Mutating a minibinder against ribosomal protein bL17

The target was large ribosomal subunit protein bL17.

Target sequence: MRHRKKGRHLNKSVSHRKALFKNLCFSLIKHEMIRTTLSKAKELRHYIEPLITLSKKDTVSNRRLAFNKIPSKEIVAKLFTELGHRYLMRNGGYIRIIKQRLRPGDNAIIALVLLA

Starting binder sequence: MSLVKRIEELFKKHIKDPDKEPGVYEDKEGEIWIAEIPKKGKPAPEYMEAVVFKNLEDALKYVKKLLQ

Folding the sequences together gives this model.
């Protein structure tokens, strides 16, 4: 049973965050609008913007790279056939983050993330 | 015309910045977000701020007050 504990806390945390942001990217591409915390919204930018940049060149290699990130044919198809064309002439800034205007001492600030 | 569209049209009359347009969104919780967002082709800030309402009725009431 001692070998069951060898999993790095850091490695497990990285894996869990990676899965979280994979799901957020899926939802954002599918619905074009998600509600999350502001901190997750800011971090989501780092996951979604490379995917949209990747989608600007529709090649078999790039579709495979995107599929490795989000294993869904539907989402990869939308990414390359719609979003890549939509943002072809834009350099970054593919999402909008809209936060609630609040001053919550201890509460997490809620945000919407939208495709621009 | 949807109530969201009605709120957009009313809020648009309030917006003074010619580079901004209304953003009115309903999230999955049913809450209504009202913000000024940059028009197409205008630079987007890192993030924007919205006033949030529990429902469409409250959002509409707010926008009507802005126009009084």
């Amino acid at each position: 049973m001692r070998h069951r504990k060898k999993g790095r806390h850091l490695n497990k945390s990285v894996s869990h965050r990676k899965a979280l942001f994979k799901n957020l990217c899926f939802s954002l591409i599918k619905h074009e609008m998600i509600r999350t915390t502001l901190s997750k919204a800011k971090e989501l930018r780092h996951y979604i913007e490379p995917l949209i940049t990747l989608s600007k060149k529709d090649t078999v290699s790039n579709r495979r790279l995107a599929f490795n990130k989000i294993p869904s044919k539907e989402i990869v198809a939308k990414l390359f056939t719609e979003l890549g064309h939509r943002y072809l002439m834009r350099n970054g800034g593919y999402i909008r983050i809209i936060k609630q205007r609040l001053r919550p001492g201890d509460n997490a600030i809620i945000a919407l993330v939208l495709l621009a | 015309m949807s109530l969201v569209k009605r709120i957009e049209e009313l809020f648009k009359k309030h917006i003074k910045d010619p580079d901004k347009e209304p953003g009115v969104y309903e999230d999955k919780e049913g809450e209504i977000w009202i913000a000024e967002i940059p028009k197409k082709g205008k630079p987007a800030p890192e993030y924007m701020e919205a006033v949030v309402f529990k429902n469409l009725e409250d959002a509409l009431k707010y926008v009507k007050k802005l126009l009084q």

Nothing was measured in a lab: the structures were predicted, and every effect was judged from a computed assessment of the interface.

The first candidate changed the binder's E to D at position 31, E to G at 46, E to D at 49 and V to Y at 52. E31 had formed a salt bridge with target R35, E46 a backbone hydrogen bond to R45, and E49 salt bridges with K99 and R101, while V52 lay against Q100. Predicted affinity fell sharply. No reliable pose emerged, so the cause was unclear, though shorter acids may have reached their partners less easily.

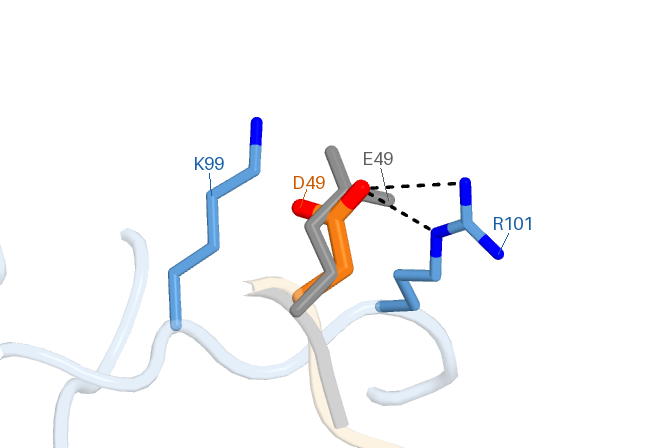
E to D at binder position 49 near target K99 and R101, with the old side chain gray, the new one orange and target residues blue. In every panel, a dashed line is a polar contact in that particular model; the text goes by what most predictions agree on, which may be fewer bonds.

Next came I to E at position 37, in the binder's second strand, where the isoleucine had only grazed target R96 and I98. Predicted affinity held steady. E37 formed a salt bridge with R96, and binder Y25 gained a hydrogen bond to the same arginine. The cost of taking these polar groups out of water may have offset the pairing. The baseline kept I37.

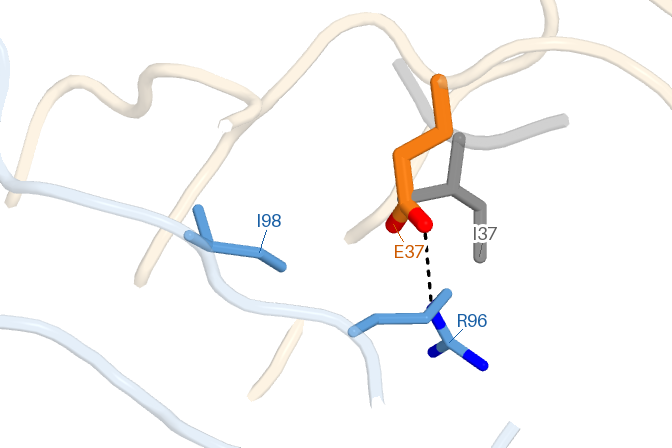
I to E at position 37, with target R96 and I98.

Another candidate combined D to G at position 27, E to F at 29, E to L at 31 and A to L at 50. The three acids had all contacted target R35, and the third-strand A50 had made backbone hydrogen bonds with K99 and R101. The result was a large predicted loss, with no trustworthy placement of the binder. Removing the negative charge around R35 and crowding the paired strands were both plausible causes.

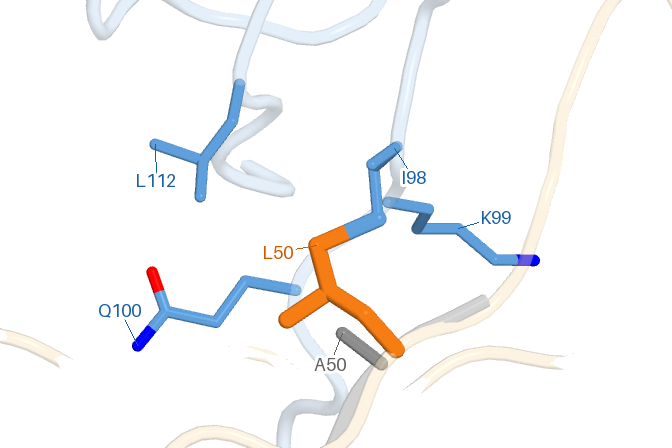
A to L at position 50, with target I98, K99, Q100 and L112.

E to M at position 49 was then paired with A to F at 50. These neighbors had both engaged target K99 and R101, the first through charge and the second through its backbone. Predicted affinity dropped steeply, and the model could not settle on a complex. Methionine could not replace the salt bridges, and the ring may have pushed the strands apart.

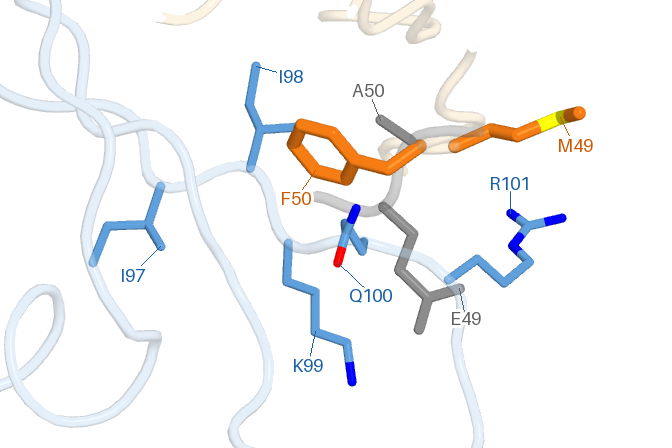
A to F at position 50 and E to M at 49, overlaid on the baseline pose with target I97 through R101.

Y to W at position 25 was tested alone. This first-strand tyrosine had rested on a hydrophobic patch of target M33, I98, L112 and L114. Predicted affinity was essentially unchanged. Tryptophan covered the same residues, suggesting that the patch accepted a larger ring without rewarding it. Y25 stayed.

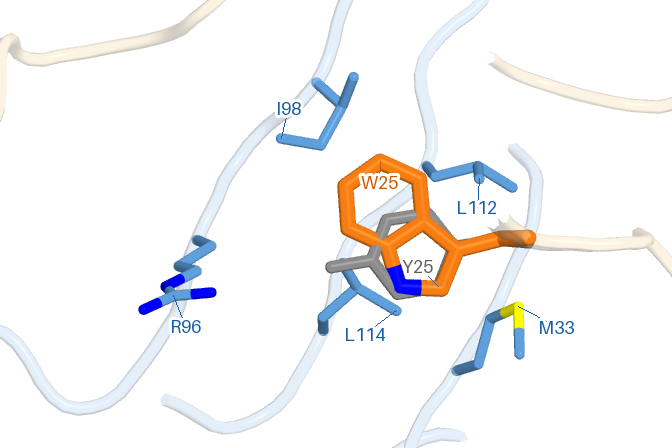
Y to W at position 25, with target M33, R96, I98, L112 and L114.

Y to W at position 25 returned alongside E to Q at 26, E to K at 31 and A to R at 50. Y25 had covered the hydrophobic patch, E26 had brushed target M33, E31 had paired with R35, and A50 had bonded to K99 and R101. A large predicted loss followed, without a dependable pose. Since W25 alone had been tolerated, suspicion fell on the others, particularly the positive charges introduced near a basic surface.

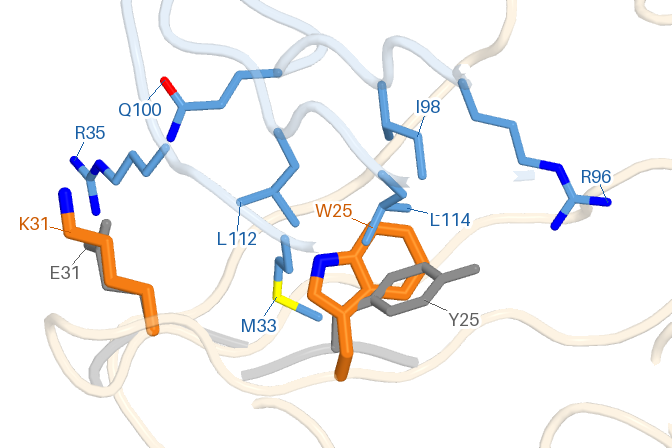
Y to W at position 25 and E to K at 31, overlaid on the baseline pose with target residues including M33, R35 and I98.

The next mutation was E to P at position 29, a loop residue that had leaned on target R35. Predicted affinity fell. Proline made no lasting contact, and although binder D27 picked up target L112, Y25 lost M33 and L112. The restricted backbone may have shifted the loop and its neighboring strand.

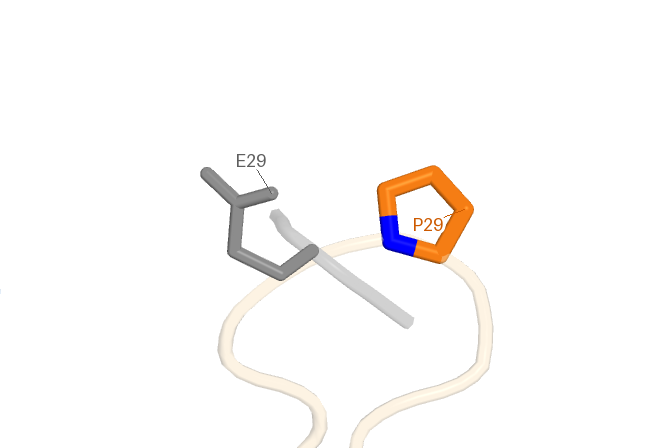
E to P at position 29, with the old binder overlaid on the new pose and no target residue close enough to draw.

Y to D at position 47 replaced a loop aromatic that had lain against target K42, I97 and K99. This gave a predicted gain and became the baseline. D47 only grazed K99, while binder W33 lost its contact with K99 and M48 its backbone bond to I97. The contacts did not explain the gain, though an acid may have suited the nearby lysines better.

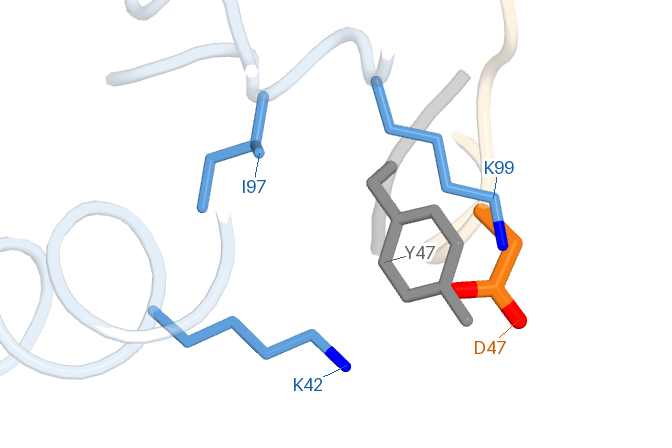
Y to D at position 47, with target K42, I97 and K99.

On that baseline, E to D at position 31 was combined with V to A at 52. E31 had been paired with target R35, and V52 had touched Q100. Predicted affinity declined, and both were dropped. The smaller residues kept the same partners, so any explanation lay in finer details, perhaps a strained salt bridge or less buried surface.

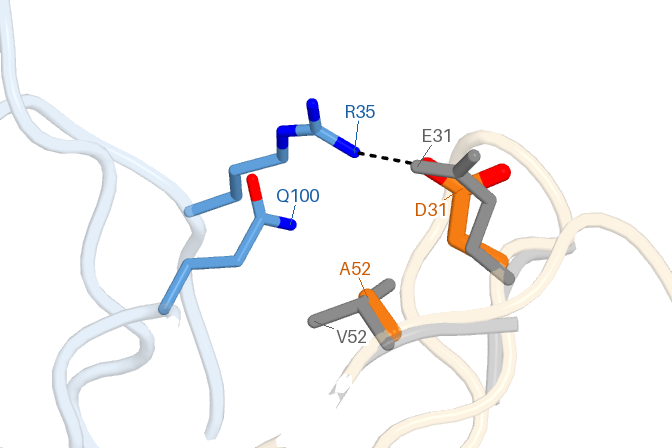
V to A at position 52 and E to D at 31, with target R35 and Q100.

The following candidate carried Y to F at position 25, E to F at 29, I to F at 37 and P to D at 38. Y25 had contacted target I98, L112 and L114, and E29 had contacted R35. I37 had skimmed R96 and I98, and P38 had skimmed R96. The set produced a predicted loss. F25 added M33, F29 kept R35, and F37 pressed against R96 and I98, but D38 stayed peripheral and binder M48 lost R96. The extra packing may not have made up for losing the proline's rigidity.

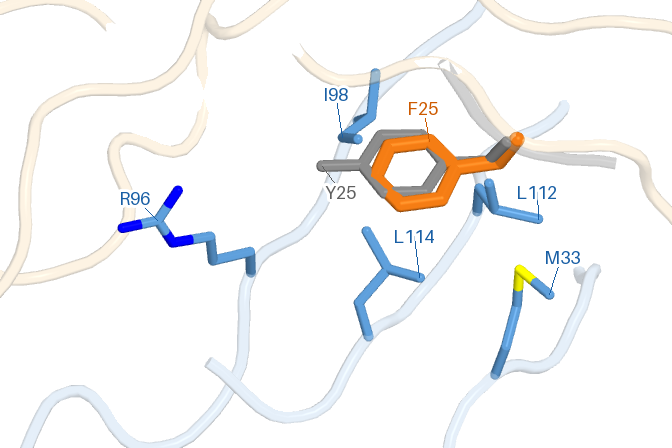
Y to F at position 25, with target M33, R96, I98, L112 and L114.

D to Q at position 27 came with E to Y at 46. D27 had held a salt bridge to target R35, whereas E46 had no stable partner in this baseline. Predicted affinity went down. Q27 lay against L112, Y46 lay against R45, and binder W33 regained K99, but the salt bridge disappeared, as did E29's contact with R35. Giving up acids on this basic surface probably cost more than the packing returned.

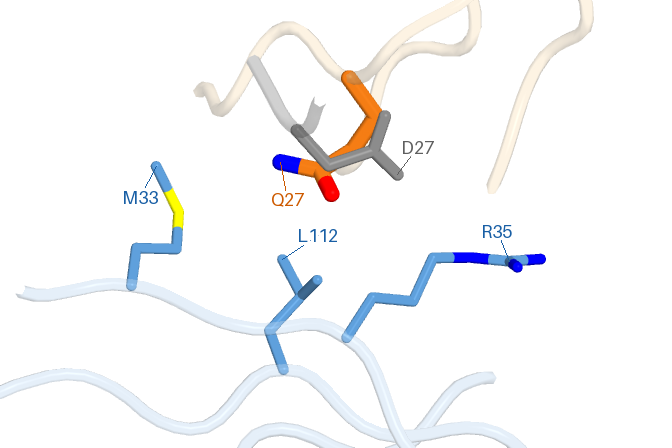
D to Q at position 27, with target M33, R35 and L112.

Then came A to M at position 44 and A to G at 50. The loop residue A44 had made no consistent contact, while A50 had backbone bonds to target K99 and R101. Predicted affinity rose, and both mutations entered the baseline. M44 reached R96, and G50 preserved the backbone bonds. Binder E46 gained a salt bridge with K42 and a backbone bond to R45, although E49 lost its salt bridge with K99. Either a better anchored loop or a closer strand fit could have been responsible.

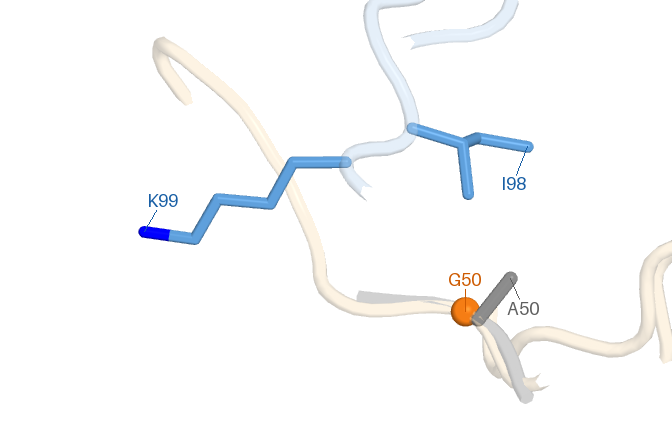
A to G at position 50, with target I98 and K99.

H to Y at position 14 and K to E at 61 altered the binder's two helices, at sites with no persistent target contact. Predicted affinity stayed about level. Neither new residue engaged the target, which probably explained the lack of effect, though binder E46 lost some packing against K42. Neither mutation was kept.

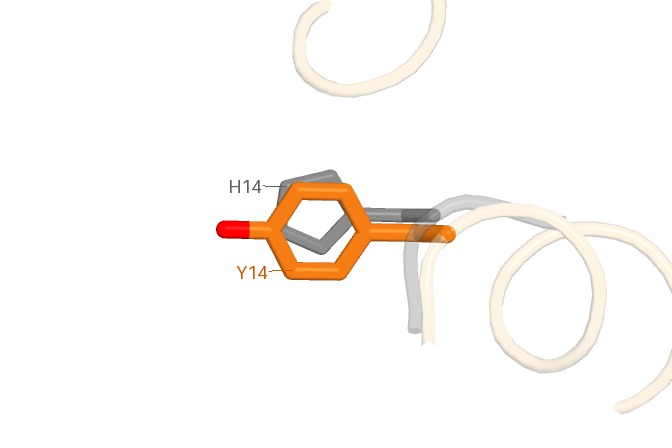
H to Y at position 14, with no target residue close enough to draw.

P to A at position 38 changed a second-strand residue that had no regular target contact in this baseline. The predicted loss was large, and no credible pose remained. Direct contacts could not account for it. The proline may have shaped the approach to the loop carrying binder M44, E46 and D47.

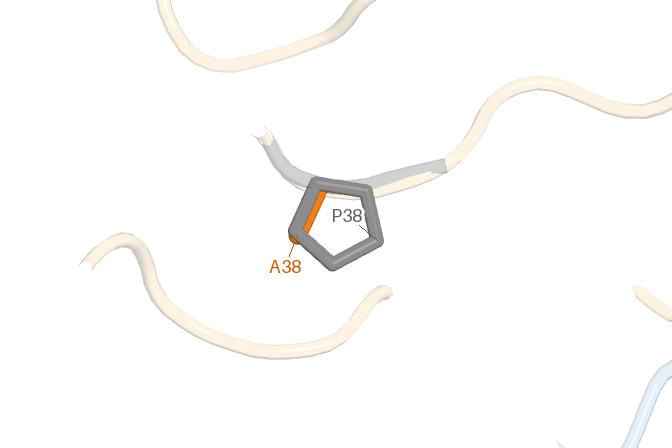
P to A at position 38, overlaid on the baseline pose with no target residue close enough to draw.

A further candidate made K to P at position 28, E to F at 29, K to P at 40 and M to E at 48. Neither loop lysine had held a target contact. E29 had touched target R35, and M48 had lain against I98 while bonding through its backbone to I97 and K99. Predicted affinity increased, making this the baseline. P28 met M33, F29 rested on R35, and P40 remained unengaged. E48 kept the backbone bonds but lost the I98 packing. Stiffer loops and a more negative binder may have helped. F29 had also appeared in losing combinations, and no mutation here could be credited alone.

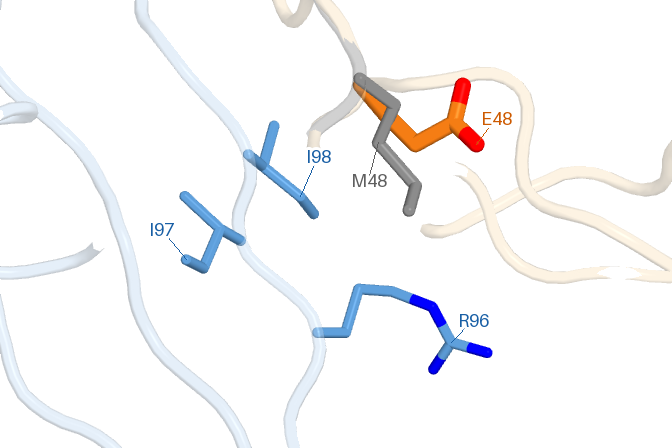
M to E at position 48, with target R96, I97 and I98.

E to R at position 48 was tried with G to D at 50. The old residues had paired their backbones with target I97 and K99, and with K99 and R101, respectively. Predicted affinity fell a long way, and the pose became unreliable. Arginine may have been repelled by the basic surroundings, and aspartate may have been too large despite its complementary charge.

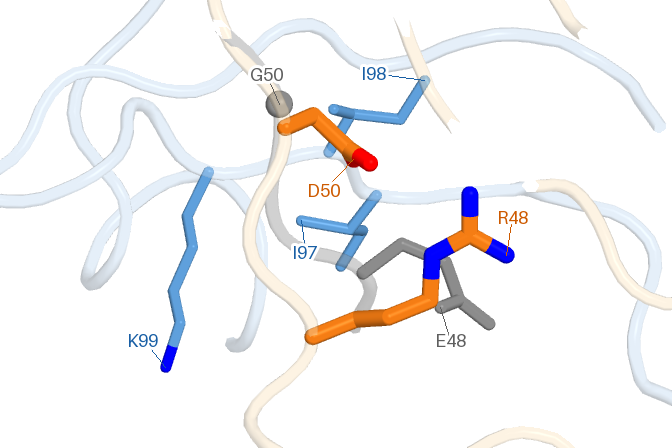
G to D at position 50 and E to R at 48, overlaid on the baseline pose with target I97, I98 and K99.

The best design therefore carried P28, F29, P40, M44, D47, E48 and G50. It showed a large predicted gain over the start and a confidently modelled interface.

Final binder sequence: MSLVKRIEELFKKHIKDPDKEPGVYEDPFGEIWIAEIPKPGKPMPEDEEGVVFKNLEDALKYVKKLLQ

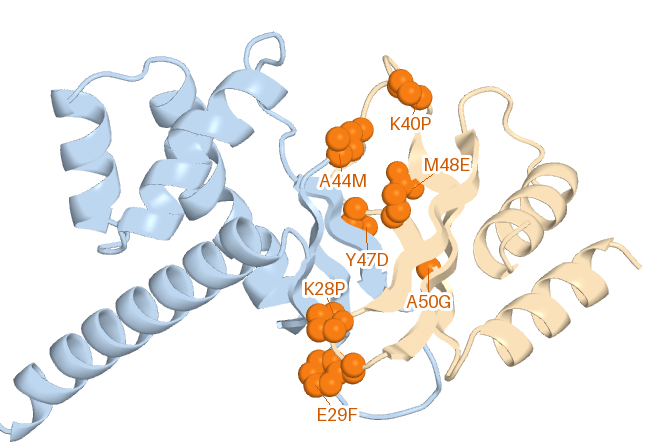
The final complex, with the target pale blue, the binder pale orange and side chains that differ from the start as orange spheres.

Overall, the predictions favored a binder strand pairing through positions 48 and 50 with the backbone of target I97, K99 and R101. Position 50 appeared to need glycine or alanine: every larger residue came with a large predicted loss, though always alongside other mutations. Aromatics covered the hydrophobic surface, with Y or W at binder position 25 on target M33, I98, L112 and L114, and the never-mutated W33 spanning I98 to Q100 and I110 to L112. Smaller contacts came from binder P28 on M33, F29 on R35, M44 on R96 and A116, and V52 on Q100.

Around this core, the predictions favored acids facing the target's basic residues. In the final model, binder D27 and E31 paired with R35, E46 with K42, D47 with K42 and K99, and E49 with R101, although an extra acid at 37 had brought no predicted benefit. They also favored keeping proline at 38. They argued against proline at 29, and against combinations that shortened or removed the salt-bridging acids or put positive charge at 31, 48 or 50.